An asparagine sits in a short loop between two strands of the SpoVG family protein from Melioribacter roseus, and the nanobody in this run started out gathered around it. Beside that loop lay a stretch of exposed strands and a helical surface bearing lysines. The structures and binding outcomes described here all came from computation, and none was measured.

Target sequence: MKILRMSKVQSGGKTVAFFDIQTDDGIVIKGFRLVNGANGLFLSAPNEKGKDGKFYETVILPKEMKKELEKKAVDEYNR

Starting nanobody: EVQLVESGGGLVQPGGSLRLSCTTSTSDFDFYGMGWYRQAPGKQRELVASIASYQLTKYADSMKGRFTISRDNARNTVFLEMNNLTTEDTAVYYCNAARYTPSEGEISYWGQGTQVTVSS

Modelled complex:
């Protein structure tokens, strides 16, 4: 999988970048974010607000894929 | 809930070294960014060093080159090697674990702290 493009954000909020990915099979998934946390940047998958007011991921990555993507996104952000 | 247990603090002379350890109770250690923070009397808690789940480290400028953070994911443990200590390093050192989820935002847990005293 690869990062198609990354848009860095200059805001006071926690989100520092938006990006989209393309899977090896050619699927484009939009709406990933990098979030600035206390001990590093964190991947945020696309999500939407549920009826209870909480946010739920609409794309659920397997654990190892999520770890791999997080590292790739951070590397791209720091390039 | 995640429990954090710090160890390795104590009394040391200027120029000395200490190694702090922090062990966590979570099976999801790989998803947490870990950090060491410190608080001296009358001062605000400050970052000493952090290490992300993807191993990227960050150090406060005043600690750079003297301190080394590392993590052992198999043992759910983060370490802080402190070298060339001075009296200005005297503080309570706290371990922090943090992760992010969309539903809860950032979730973080703190240890009870371990005292480091640098004195002649």
């Amino acid at each position: 999988m690869k990062i198609l493009r990354m848009s860095k954000v200059q805001s006071g909020g926690k989100t520092v970048a938006f990006f989209d990915i393309q899977t090896d099979d050619g699927i484009v998934i939009k709406g990933f974010r990098l979030v600035n946390g206390a001990n590093g940047l964190f991947l945020s998958a696309p999500n939407e607000k549920g009826k209870d007011g909480k946010f739920y991921e609409t794309v659920i990555l397997p654990k190892e894929m999520k770890k791999e993507l997080e590292k790739k996104a951070v590397d791209e952000y720091n390039r | 809930e995640v429990q954090l247990v710090e160890s390795g603090g104590g009394l040391v002379q200027p120029g000395g070294s200490l190694r702090l350890s922090c062990t966590t109770s979570t099976s999801d250690f790989d998803f947490y960014g870990m950090g060491w923070y410190r608080q001296a009397p009358g001062k605000q808690r400050e970052l000493v060093a952090s290490i992300a789940s993807y191993q990227l480290t960050k150090y406060a400028d005043s600690m750079k080159g003297r301190f080394t953070i590392s993590r052992d994911n198999a043992r759910n443990t983060v370490f802080l090697e402190m070298n060339n200590l001075t009296t200005e390093d005297t503080a309570v050192y706290y371990c922090n674990a943090a992760r992010y989820t969309p539903s809860e935002g950032e979730i973080s847990y703190w240890g009870q702290g371990t005292q480091v005293t640098v004195s002649s």

Residues are numbered sequentially along each chain, without an antibody numbering scheme. The asparagine was the target's N39, and it formed hydrogen bonds with the binder's Y37, N96 and the backbone of G33. CDR1 and CDR2 faced the helical surface, while CDR3 lay across the strands. A script chose the edits, and each trial was compared with the reference, the best design up to that point.

The first trial, R99N in CDR3, ranked better and became the reference. Both the arginine and the asparagine only grazed the target's F42, but elsewhere the binder's D28 gained a salt bridge with the target's K63. Removing a long, positive side chain may have suited this lysine-rich target, though the local contacts did not show why.

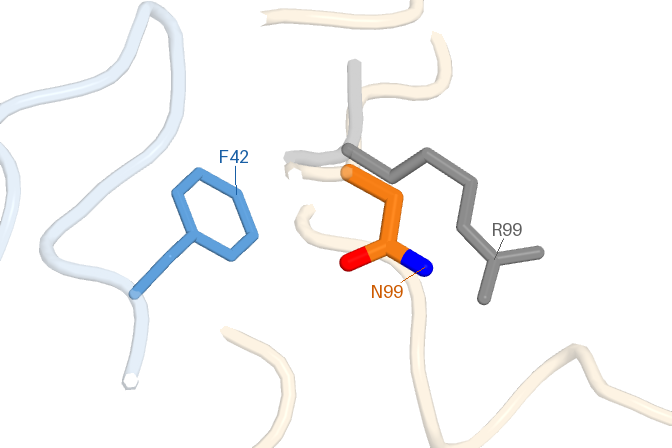
R99N beside the target's F42, with the old side chain in gray, the new one in orange and target residues in blue. In every panel, a dashed line is a polar contact in that particular model; the text follows the consensus of the predictions, so the two can differ.

S53T/L56S/S103A also ranked better, and all three edits were carried forward. In CDR2, threonine preserved the hydroxyl and the hydrogen bond to the target's E70, while position 56 gave up a faint contact with N78. In CDR3, alanine kept the backbone-to-backbone hydrogen bond with the target's F55. The binder's Y54 stopped packing against E70 and K71. Nothing here clearly explained the gain, and no single edit could take the credit.

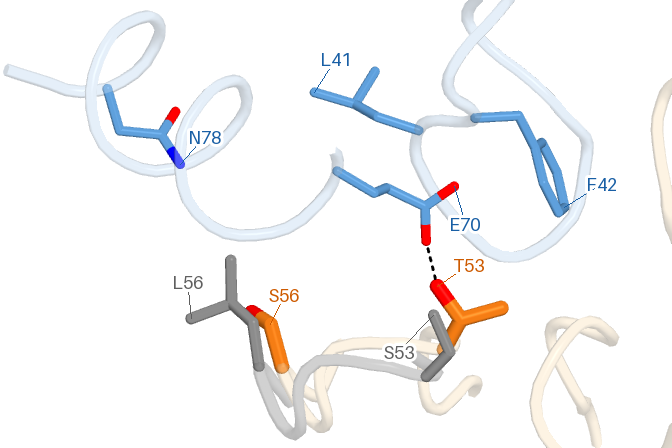
S53T and L56S, with the target's L41, F42, E70 and N78.

With F31D/A97T/A103G, the design ranked far worse. F31 in CDR1 had rested against the target's K63, K66 and K67, whose long carbon chains offer an aromatic ring a good surface. Aspartate, despite its complementary charge, only brushed K63 and F42. Glycine at 103 lost the backbone bond to F55, and neighboring P102 came away from F55 and E57, while position 97 stayed marginal. A new salt bridge from the binder's D30 to K63 did not make up for the losses, which could have cost the design at either end of the interface.

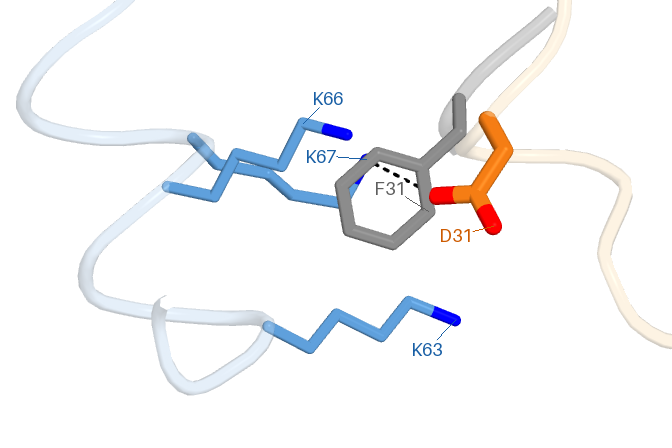
F31D and the target's K63, K66 and K67.

I51V left the ranking about the same and was not kept. This CDR2 residue had only a glancing contact with the target's N39 in either form, so trimming one carbon apparently mattered little.

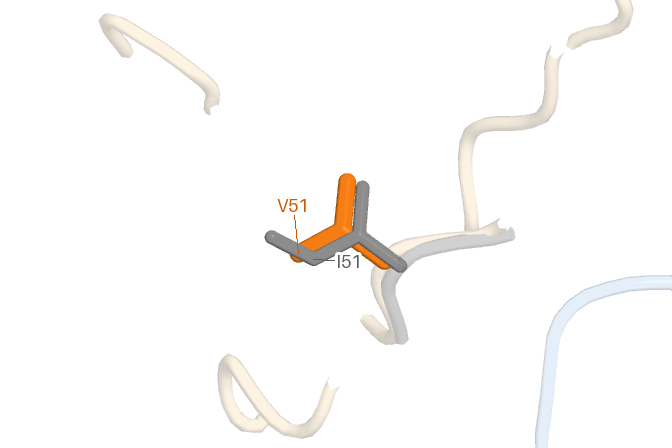
I51V, with no target residue near enough to be drawn.

D30E/G35D/P102E ranked far worse, and the complex could no longer be placed with confidence. In the reference, D30 had formed a salt bridge with the target's K67, G35 had lain at the fringe of N39, and P102 had packed against N47, F55 and E57. A glutamate at 102 could have been repelled by E57, and an aspartate at 35 could have buried a charge near N39. Without a reliable structure, these remained guesses.

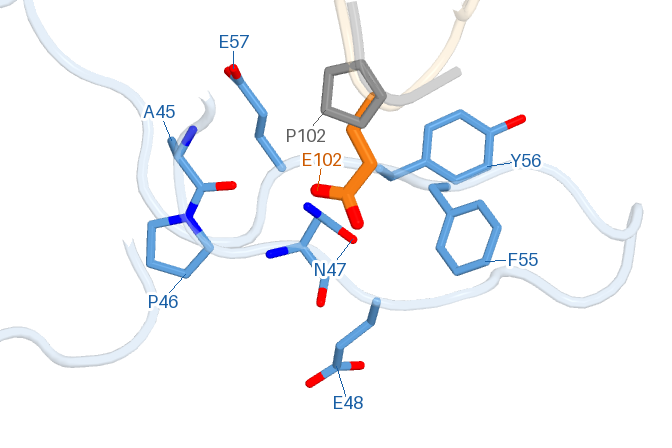
P102E laid onto the earlier design's pose, with the target's A45 through E48 and F55 through E57.

The single edit G33R ranked far worse and likewise yielded no dependable pose. This CDR1 glycine had hydrogen-bonded to the target's N39 through its backbone. An approach that close probably left too little room for an arginine.

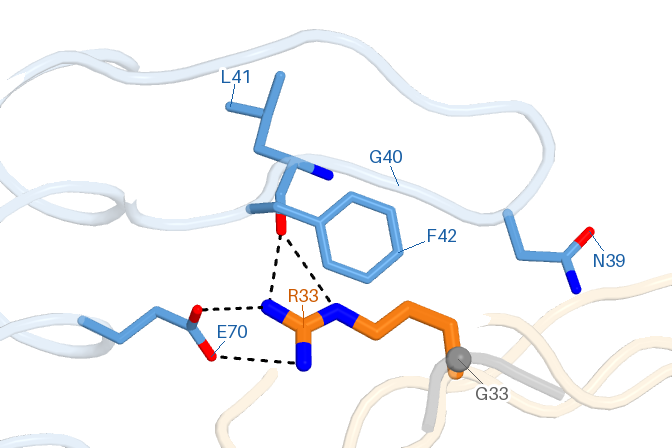
G33R among the target's N39, G40, L41, F42 and E70.

Y54F ranked far worse. The CDR2 tyrosine had packed against the target's L41 and V74 and hydrogen-bonded to the backbone of L41. Phenylalanine, which lacks only the hydroxyl, still touched V74 and now leaned on K71, but lost both interactions with L41. The hydroxyl seemed to fasten the ring to the strand, a job that hydrophobic packing alone could not do.

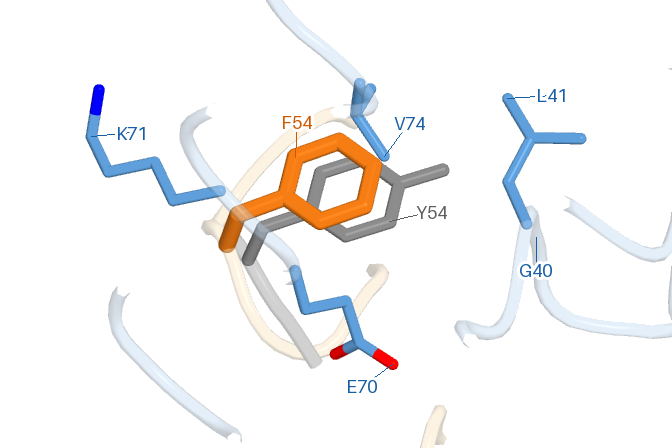
Y54F with the target's G40, L41, E70, K71 and V74.

The combination G33N/A98L/Y100N ranked far worse. Asparagine at 33 kept the backbone bond to the target's N39, packed against it and added a hydrogen bond to the backbone of L41. Leucine at 98 pressed onto A38 and N39, and the binder's Y54 regained E70 and K71. However, Y100 had covered the target's V35, F42 and S44, and its smaller, polar replacement reached only F42. Losing that aromatic cover was one plausible cause and crowding around N39 another, so the added contacts were no proof of a better fit.

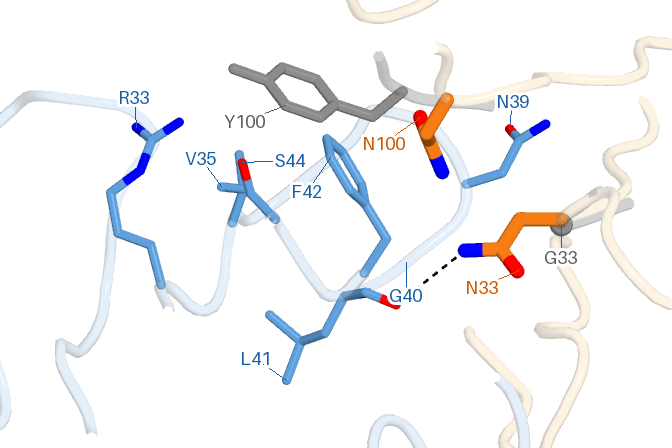
G33N and Y100N, with the target's R33, V35, N39 through F42, and S44.

M34I/Y54P/A98R ranked far worse, leaving no trustworthy model of the complex. Proline removed the ring and hydroxyl that had engaged the target's L41 and V74, and Y54F had already shown the cost of losing the hydroxyl alone. M34 and A98 had made only light contacts around N39, but changing them may have contributed, especially with an arginine placed so near the loop.

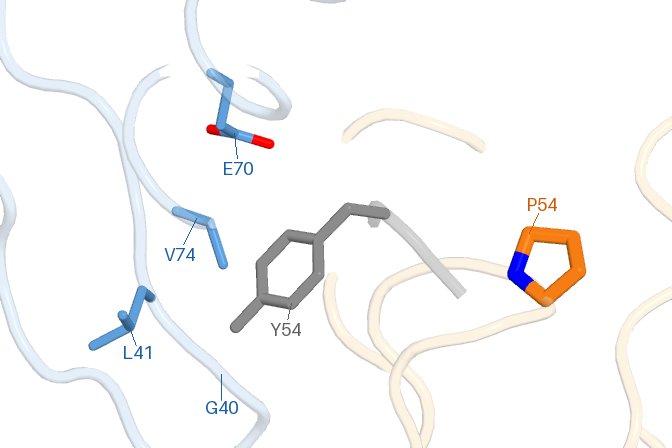
Y54P laid onto the earlier design's pose, with the target's G40, L41, E70 and V74.

On its own, S50G ranked far worse. The CDR2 serine had packed against the target's N39, which glycine scarcely reached. The binder's K58 picked up contacts with N39 and the backbone of A38, and Y54 with K71, while F31 lost K66. Small as it was, the serine probably helped shape the pocket for N39, and glycine may also have loosened the binder's backbone.

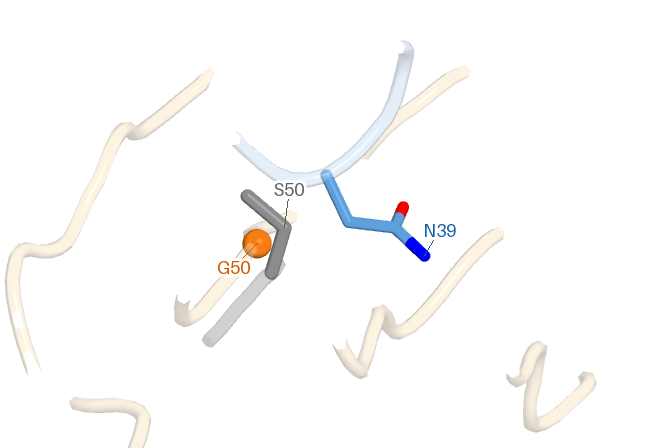
S50G next to the target's N39.

D30S/M34T/A103G ranked far worse too. Serine at 30 reduced the salt bridge and packing with the target's K67 to a hydrogen bond, and position 34 remained at the edge of N39. Glycine at 103 again lost the backbone bond to F55, suggesting that it was too flexible to hold that pairing. The binder's Y54 also gained K71 as F31 lost K66. The blame could not be divided among the edits.

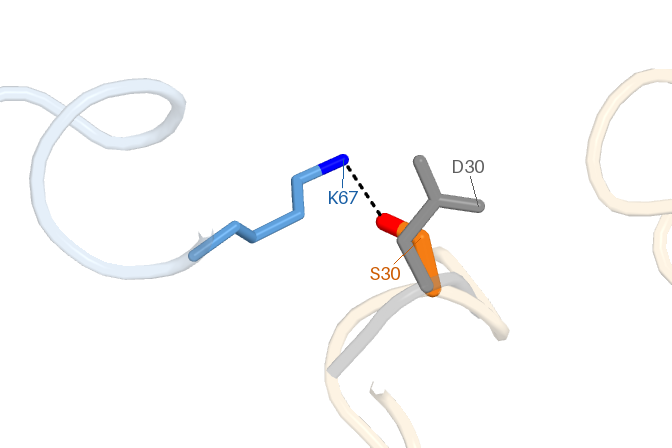
D30S facing the target's K67.

N99E ranked about level with the reference, which kept its asparagine. Glutamate skimmed the target's F42 just as lightly, and the binder's E106 lost its salt bridge with K14. Position 99 thus accepted a neutral or a negative side chain, consistent with the idea that the earlier gain came from removing arginine. The K14 bridge appeared dispensable, at least in this variant.

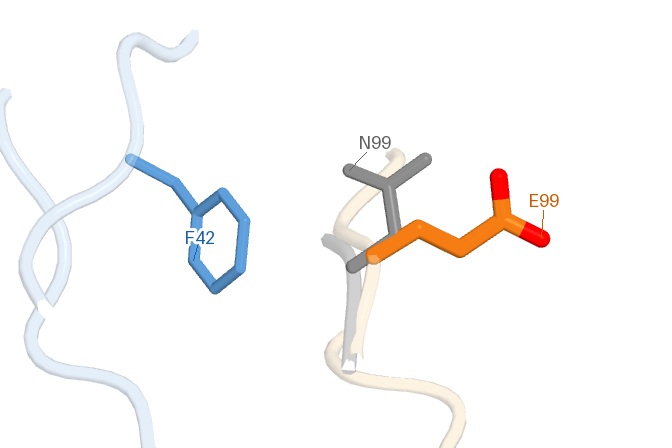
N99E beside the target's F42.

A103Y ranked better and took over as the reference. Tyrosine retained the backbone-to-backbone bond with the target's F55 and added packing against K54 and Y56. Side chains alternate along a strand, so those two flank F55 on the same face, where a broad ring can lie against both. That extra surface was the likely source of the gain. Elsewhere, the binder's A98 settled against A38 and F31 lost K66.

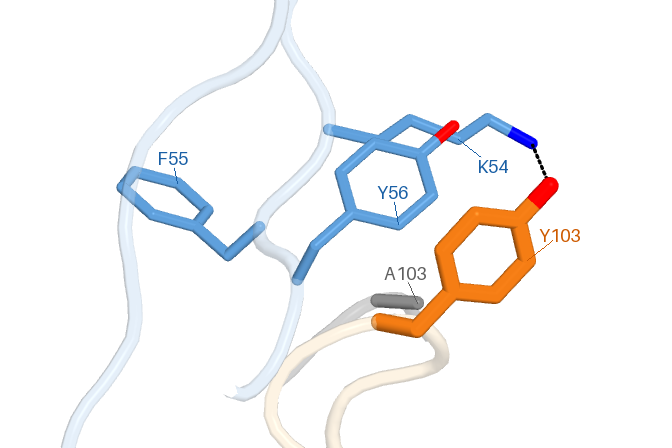
A103Y with the target's K54, F55 and Y56.

N96K ranked far worse. The asparagine at the base of CDR3 had hydrogen-bonded to the target's N39, whereas lysine made only passing contact with A38 and N39. A short amide can both donate and accept hydrogen bonds, and the longer, charged lysine apparently could not stand in for it.

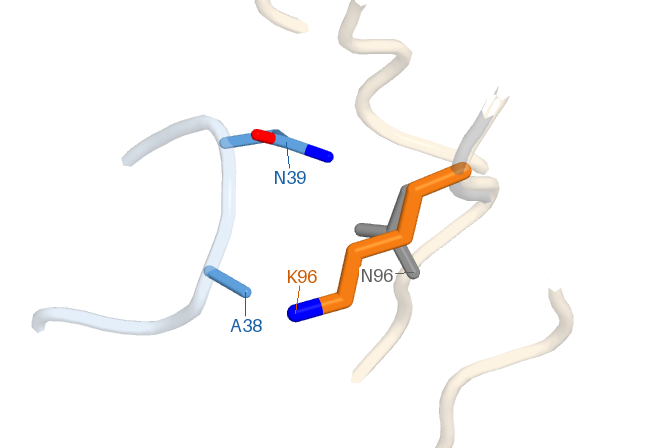
N96K near the target's A38 and N39.

For A52V/T53L/A98V, the ranking was far worse. Valine at 52 pushed up against the target's G40, and valine at 98 shifted its packing from A38 to N39 and F42. Leucine at 53 traded the hydrogen bond with E70 for packing on K67. Although unedited, the binder's Y54 lost its hold on L41 and V74, including the hydrogen bond. The added bulk may have displaced that tyrosine, though no one edit was isolated.

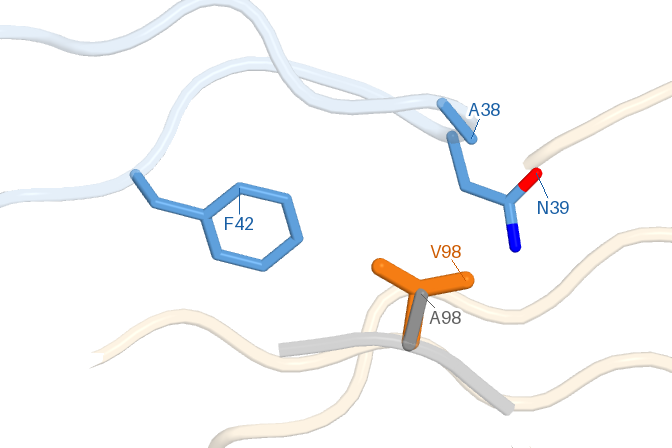
A98V with the target's A38, N39 and F42.

M34T, this time alone, ranked worse. Both residues hardly met the target's N39, and the only contact change was new packing of the binder's E106 on G37, which did not explain the drop. This methionine typically points into a nanobody's core, so it may have supported CDR1 from behind.

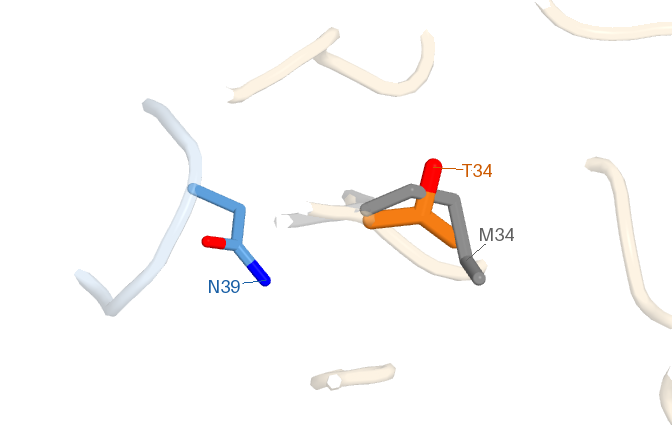
M34T and the target's N39.

Y103N ranked worse. Asparagine packed against the target's K54 and F55 and hydrogen-bonded to the backbone of F55, but the backbone-to-backbone pairing and the contact with Y56 were gone. The binder's A98 also lost A38, and P102 lost E57. The result supported the view that a large ring helped seat CDR3 along this strand.

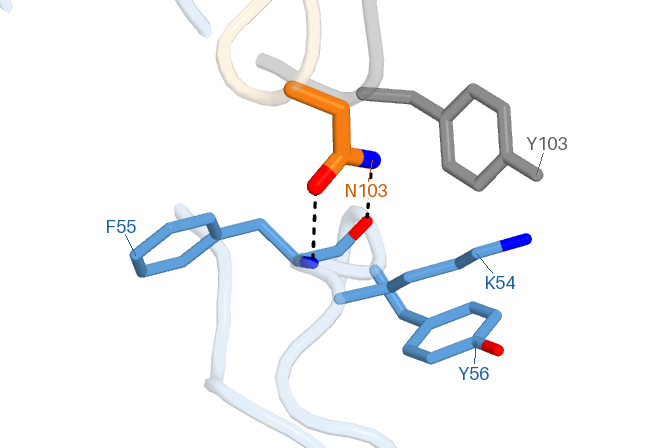
Y103N with the target's K54, F55 and Y56.

The best design overall was the one produced by A103Y. It differed from the start by S53T/L56S/R99N/S103Y, ranked far better than the starting nanobody, and had a confidently predicted interface.

Final nanobody: EVQLVESGGGLVQPGGSLRLSCTTSTSDFDFYGMGWYRQAPGKQRELVASIATYQSTKYADSMKGRFTISRDNARNTVFLEMNNLTTEDTAVYYCNAANYTPYEGEISYWGQGTQVTVSS

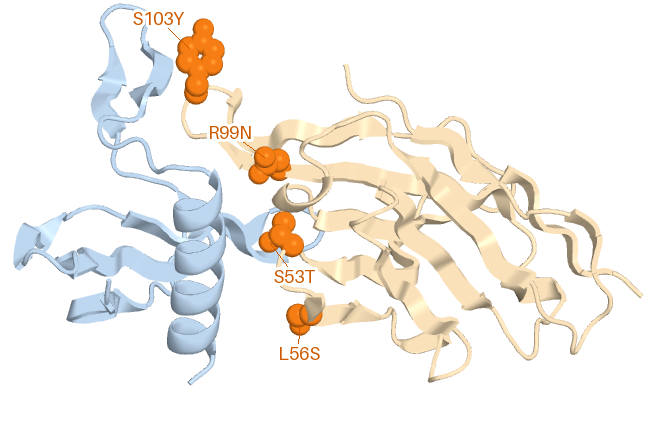
The whole final complex, with the target in pale blue, the binder in pale orange and side chains that differ from the start as orange spheres.

For this target, the predictions favored a snug, polar pocket around N39, built from the binder's G33, Y37, S50 and N96, with methionine retained at 34. They favored tyrosine at 54, whose hydroxyl reached the target's L41 backbone, and tyrosine at 103, which paired with F55 and covered K54 and Y56. Position 99 did better as asparagine or glutamate than as arginine.

Other preferences were less certain because they rested on contacts and combined edits. The best model used aspartates at 28 and 30 for the target's K63 and K67, an aromatic ring at 31 against those lysines, and a small hydroxyl side chain at 53 for E70. It also kept alanines at 52 and 98, Y100 over the target's V35, F42 and S44, and P102 against N47, F55 and E57. The predictions argued against bulky or charged side chains in the N39 pocket, glycine at 50 and probably at 103, and any edit that broke the bond between the binder's Y54 and the target's L41.